Student: What is the target, and where does the binder sit on it?

Tutor: It is a bacterial ubiquitin-like domain-containing protein, possibly just one domain of it. The binder, a nanobody, is modelled against a site made of strands, a helical face and nearby loops.

Student: Here is the target sequence: MRVVSVEIEDVTGAKRQRADIPDDIPLKRVLTALVTKMKLPAVSPSGSPLNYQLHHKASGRSLSESDTLSNAGIRDGAVLKIHPVVVAG

And this is the starting nanobody: EVQLVESGGGLVQPGGSLRLSCAASGFISISLLESWVRQAPGKGLEWIGRIFDEEFPRYNPSLQSLVTISRDNSKNTLYLQMNSLRAEDTATYYCARVRAGSSGLAYWGQGTTVTVSS

How should I read the comparisons?

Tutor: All structures and outcomes here come from computation, and none from experiment. Each design is compared with the baseline, the best design so far. Substitutions are always in the binder, whose numbering runs sequentially along the chain rather than following an antibody scheme.

Student: What does p.Ile30Tyr do in CDR1?

Tutor: It is predicted to be deleterious. Binder Ile30 rests against target Gln17, Ala19 and Lys37, while its backbone hydrogen-bonds to that of target Arg18 and Asp20. With tyrosine, the binder cannot be placed reliably. A branched aliphatic side chain may suit this strand-like pairing better than a bulky ring.

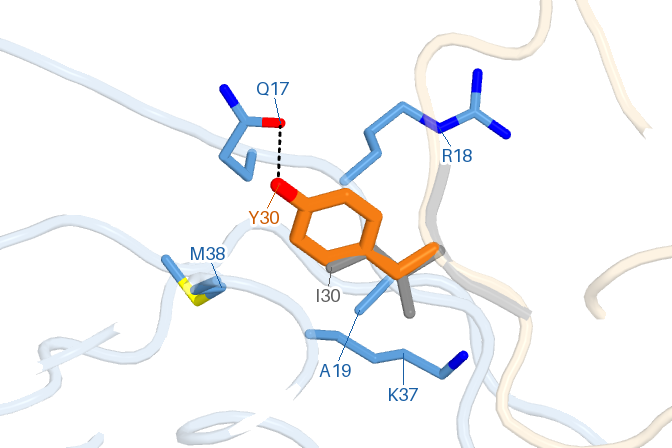
The p.Ile30Tyr site, with the old side chain gray, the new one orange, and target Gln17, Arg18, Ala19, Lys37 and Met38 blue. The close-ups each come from a single predicted structure, whose polar contacts are dashed; the text counts only contacts that most of the models share.

Student: What about p.Ile28Val, p.Ser31Lys and p.Phe52Tyr together?

Tutor: The calculation disfavors them. In the baseline, the backbone of binder Ile28 hydrogen-bonds to target Gln17, binder Ser31 grazes target Asp20 and Lys37, and CDR2's Phe52 nestles among target Pro22, Ile25, Arg29, Val30 and Ala33. A hydroxyl may suit that largely nonpolar patch poorly, but the variant's placement is uncertain and no substitution is isolated.

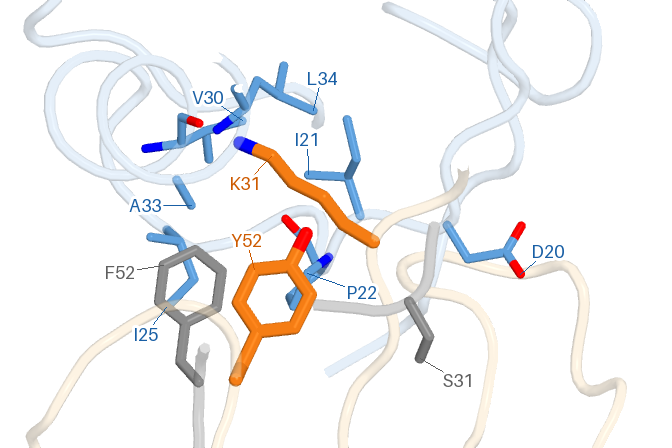
The p.Phe52Tyr and p.Ser31Lys sites, overlaid on the earlier pose, with target Asp20, Pro22, Ile25 and Val30.

Student: And p.Leu33Met?

Tutor: It is predicted to be neutral, so leucine stays. Both side chains reach from CDR1 to target Met1 and Pro22, suggesting that similarly sized hydrophobic residues can do the same job here.

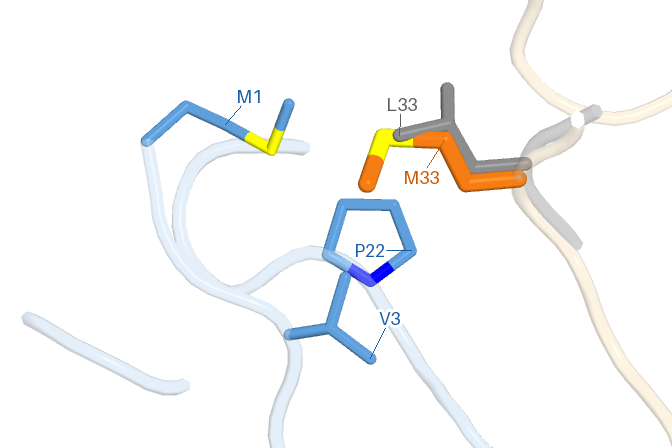
The p.Leu33Met site with target Met1, Val3 and Pro22.

Student: How do p.Ile30Lys, p.Phe56Gln and p.Ala100Asn fare?

Tutor: That design is far inferior by the score, and yields no dependable complex. Besides binder Ile30, it replaces CDR2's Phe56, which lies against target Arg29, and CDR3's Ala100, which meets target Val3 and Ser5. Making these nonpolar contacts polar, with a positive charge near target Lys37, is a plausible cause.

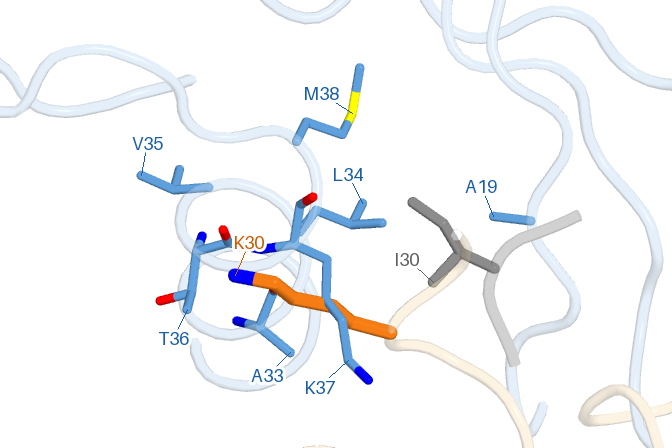
The p.Ile30Lys site, overlaid on the earlier pose, with target Ala19, Leu34, Lys37 and Met38.

Student: What comes of p.Leu32Thr, p.Phe52Leu and p.Phe56Pro?

Tutor: They are predicted to be deleterious. Binder Leu32 pairs its backbone with target Asp20 and contacts target Ile21, Ala33 and Lys37. The variant has no trustworthy placement, but each new side chain is smaller, so lost hydrophobic contact is a reasonable guess.

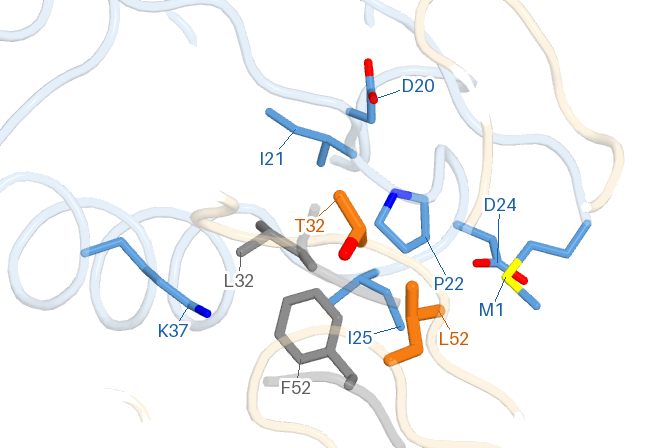
The p.Leu32Thr and p.Phe52Leu sites, overlaid on the earlier pose, with target Asp20, Ile21, Pro22 and Ile25.

Student: What about p.Ile28Thr, p.Glu54Asp and p.Ala100Pro?

Tutor: This design is favored by the calculation and becomes the baseline. Binder Thr28 keeps the backbone hydrogen bond to target Gln17, and binder position 54 has no lasting contact either way. Binder Pro100 touches target Ser5 but no longer Val3. Proline might stiffen CDR3, though the contacts do not explain the gain.

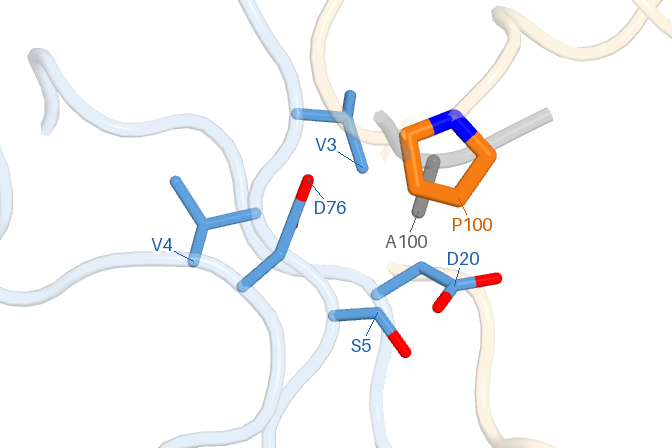
The p.Ala100Pro site with target Val3, Ser5, Asp20 and Asp76.

Student: And p.Phe56Tyr, p.Ser102Thr and p.Gly104Glu?

Tutor: Together they are predicted to be beneficial, and all are carried forward. Binder Tyr56 still lies against target Arg29 and adds a hydrogen bond to it. Binder Ser102 only skims the target's N-terminus, whereas Thr102 pairs its backbone with target Val3, perhaps because threonine favors extended conformations. Binder position 104 still makes no persistent contact. The credit belongs to the set.

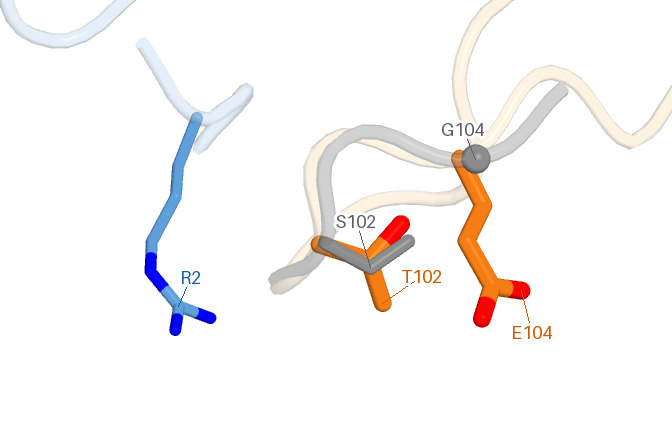
The p.Ser102Thr and p.Gly104Glu sites with target Arg2.

Student: How about p.Ser31Asp, p.Phe52Ile and p.Pro100Ile?

Tutor: They are strongly disfavored, and the calculation settles on no reliable arrangement. Binder Ser31 lies near target Asp20, so aspartate could bring repulsion. The binder also gives up its ring against the target helix and its proline beside target Ser5. Any of these could contribute.

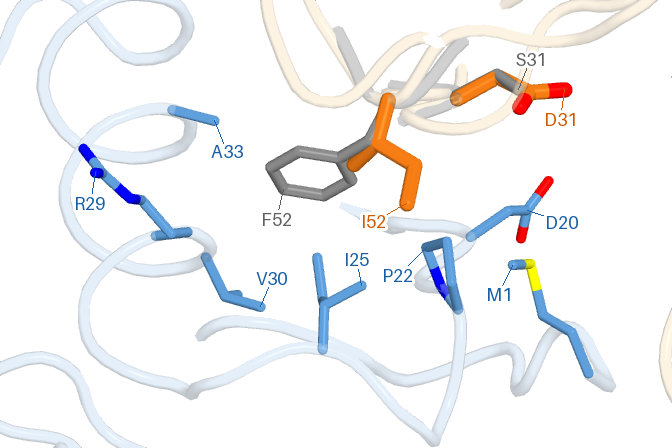
The p.Phe52Ile and p.Ser31Asp sites with target Asp20, Pro22, Ile25 and Val30.

Student: What does p.Val98Tyr do?

Tutor: It is superior by the score and joins the baseline. This CDR3 valine contacts target Val3, while tyrosine reaches target Met1 as well. The larger side chain probably helps by covering more of the target's nonpolar N-terminal surface.

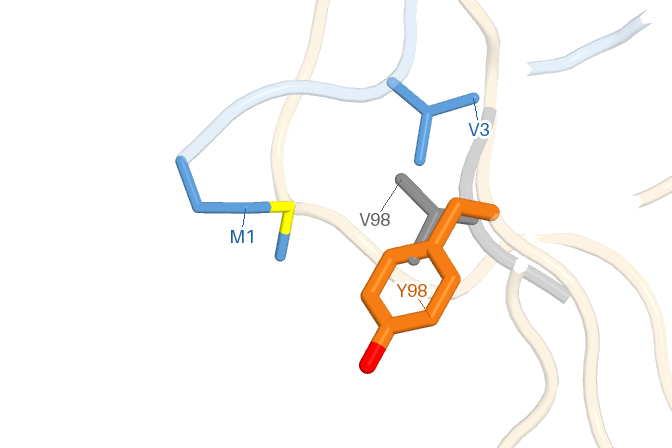
The p.Val98Tyr site with target Met1 and Val3.

Student: What of p.Ser31Tyr, p.Glu55Asp and p.Pro100His?

Tutor: The combination is inferior by the score. Binder Tyr31 makes fuller contact with target Asp20, and binder Asp55 retains the salt bridge to target Arg29. Binder His100 keeps contact with target Ser5 and adds hydrogen bonds to target Arg18 and Asp76. These contacts leave the decline unexplained: a busier interface need not be a better one.

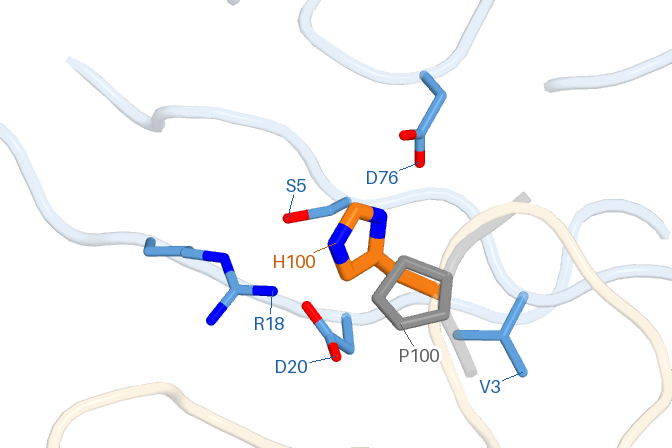
The p.Pro100His site with target Ser5, Arg18 and Asp76.

Student: And p.Gly101Leu?

Tutor: It is predicted to be deleterious. Binder Leu101 keeps the backbone pairing with target Val3, but merely leans on target Asp76, where glycine's backbone makes a hydrogen bond. Binder Leu33 and Thr102 also lose their contacts with target Val3. Accommodating leucine seems to shift the loop.

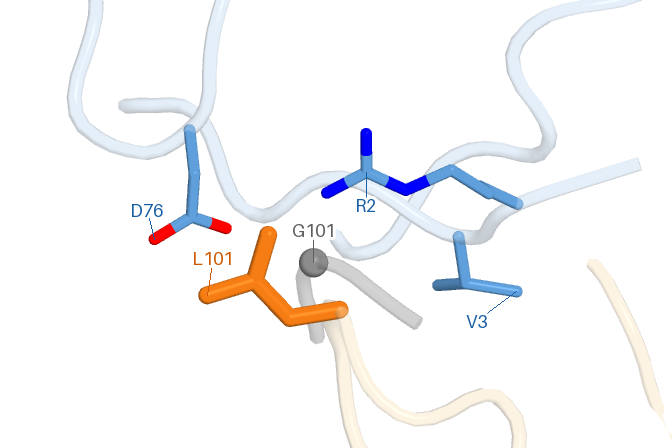
The p.Gly101Leu site with target Arg2, Val3 and Asp76.

Student: How do p.Leu33Tyr, p.Arg50Tyr and p.Phe52Tyr compare?

Tutor: The calculation heavily disfavors them. Each tyrosine keeps its predecessor's partners, including target Met1 for binder position 50, and binder Tyr52 adds hydrogen bonds to the backbone of target Arg29 and Val30. Yet binder Asn73, Gly101 and Thr102 lose hydrogen bonds to target Lys37, Asp76 and Val3, respectively. The rings may nudge the whole binder out of position.

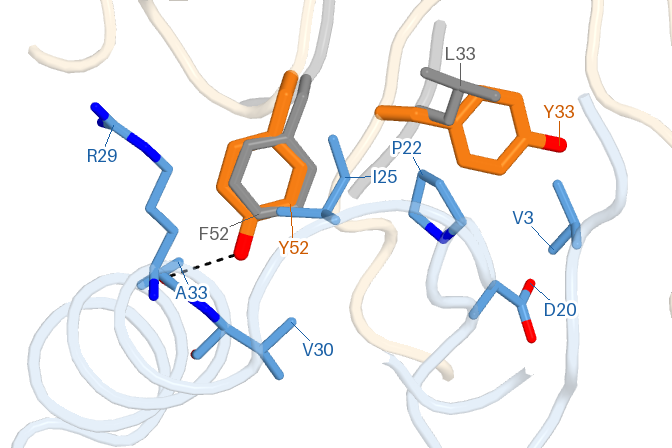
The p.Phe52Tyr and p.Leu33Tyr sites with target Val3, Pro22, Arg29 and Val30.

Student: What about p.Glu34Asp, p.Tyr56Thr and p.Arg58Tyr?

Tutor: They are predicted to be neutral, and the baseline stands. Binder Tyr56, by now resting on target Ile25 and Arg29, gives way to glancing contacts from binder Thr56 and Tyr58, while binder position 34 stays unengaged. Binder Leu32 and Leu33 lose touch with target Lys37 and Val3, respectively, but a new salt bridge from binder Asp54 to target Arg29 may compensate.

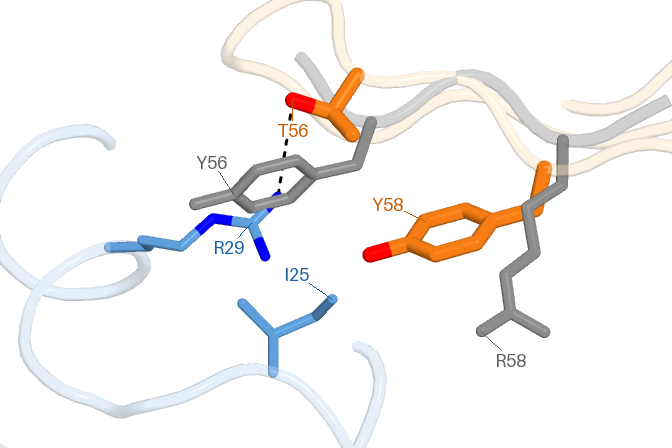
The p.Tyr56Thr and p.Arg58Tyr sites with target Ile25 and Arg29.

Student: What happens with p.Asp53Tyr?

Tutor: It is inferior by the score. Binder Asp53 touches target Ala33 and forms a salt bridge with target Lys37. Tyrosine lies along both and target Thr36, but lacks the charge, and binder Leu32 and Asn73 lose their contacts with that lysine. The aspartate probably holds it in place for its other partners.

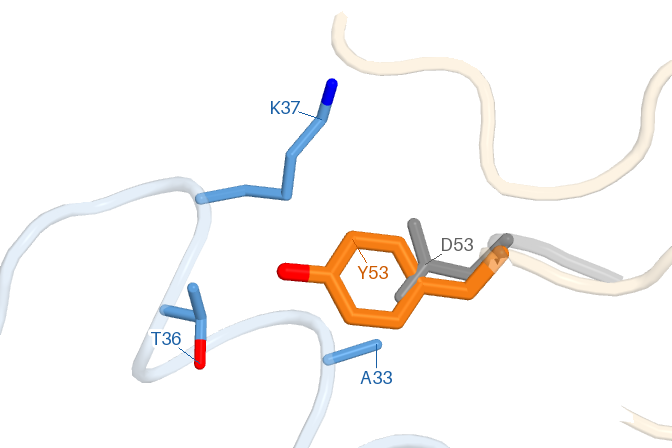
The p.Asp53Tyr site with target Ala33, Thr36 and Lys37.

Student: And p.Leu33Val, p.Phe52Leu and p.Glu55Gly?

Tutor: They are predicted to be highly deleterious. Binder Val33 no longer reaches target Met1 or Val3, binder Leu52 misses target Val30, and binder Gly55 cannot bridge to target Arg29. Binder Leu32 and Asn73 also let go of target Lys37. Binder Asp54 picks up the arginine and Asp53 settles against the lysine, apparently too little to offset the trimmed side chains.

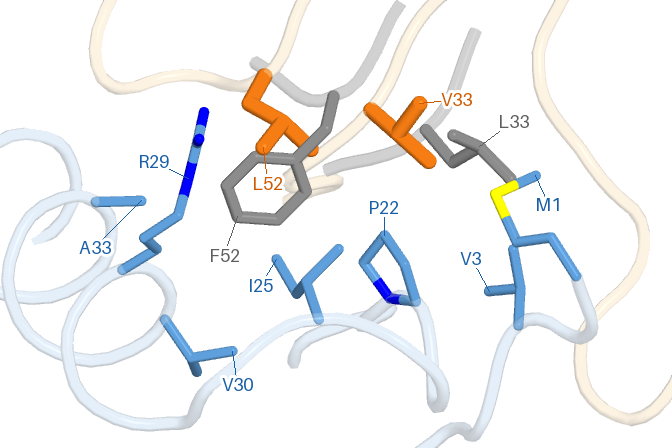
The p.Phe52Leu and p.Leu33Val sites with target Met1, Val3, Pro22 and Val30.

Student: How about p.Arg50Leu, p.Asp53Pro and p.Glu55Ile?

Tutor: That design is sharply disfavored by the calculation, with no credible placement. It replaces the binder arginine touching target Met1 and removes the acids paired with target Lys37 and Arg29. Lost charge complementarity is a likely factor, and proline might also distort CDR2.

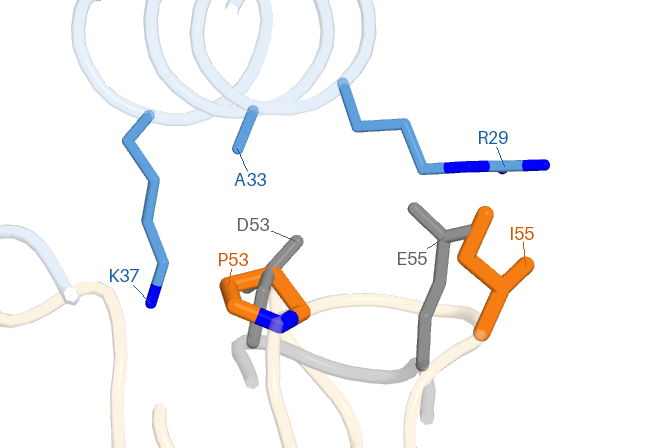
The p.Asp53Pro and p.Glu55Ile sites with target Arg29, Ala33 and Lys37.

Student: What does p.Phe52Val do?

Tutor: It is far inferior by the score. In this baseline, binder Phe52 spans target Pro22, Ile25, Arg29 and Val30, whereas valine reaches only Ile25. The substitution stands alone, so the loss belongs to it, most likely because the patch is left underfilled.

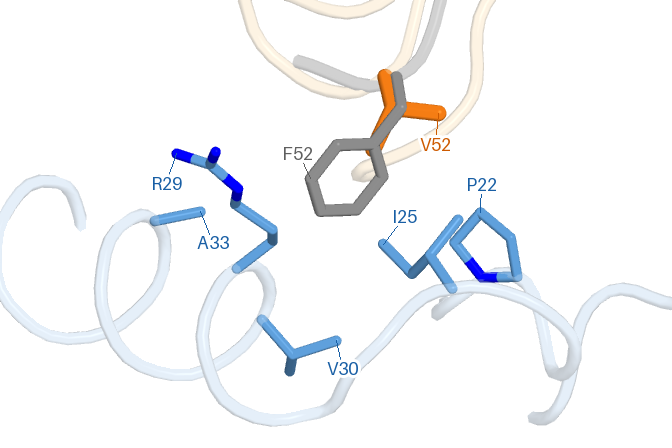
The p.Phe52Val site with target Pro22, Ile25, Arg29, Val30 and Ala33.

Student: Which design is best overall?

Tutor: The one carrying p.Ile28Thr, p.Glu54Asp, p.Phe56Tyr, p.Val98Tyr, p.Ala100Pro, p.Ser102Thr and p.Gly104Glu. It is far superior to the start by the score, and its interface is predicted with confidence.

Its sequence is: EVQLVESGGGLVQPGGSLRLSCAASGFTSISLLESWVRQAPGKGLEWIGRIFDDEYPRYNPSLQSLVTISRDNSKNTLYLQMNSLRAEDTATYYCARYRPGTSELAYWGQGTTVTVSS

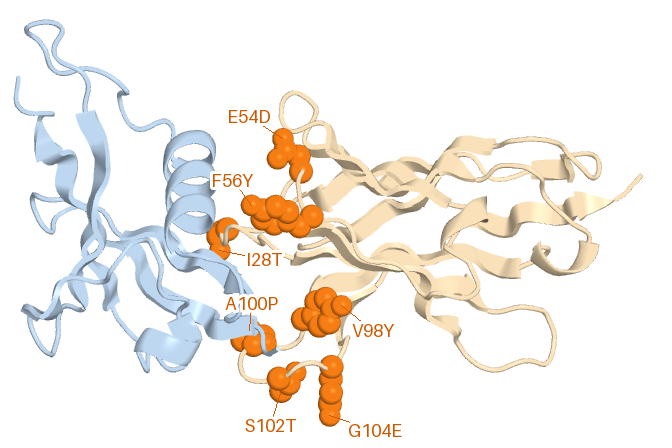
The whole final complex, with the target pale blue, the binder pale orange, and side chains that differ from the start as orange spheres.

Student: So what does this target want from a binder?

Tutor: The predictions favor backbone pairing with its strands, supported by well-fitted nonpolar side chains. Binder Ile30 and Leu32 run along target Arg18 to Asp20, while binder Gly101 and Thr102 pair with target Val3. Around target Met1, they favor tyrosine at binder position 98 and leucine or methionine at 33. At the target helix, they favor binder Phe52, flanked by acids at binder positions 53 and 55 facing target Lys37 and Arg29.

They disfavor tyrosine at binder position 30 or 53, leucine at 101 and especially valine at 52. Every design replacing Phe52 fares worse, though only valine appears alone. Above all, the predictions argue against gaining a local contact at the cost of hydrogen bonds elsewhere in the interface.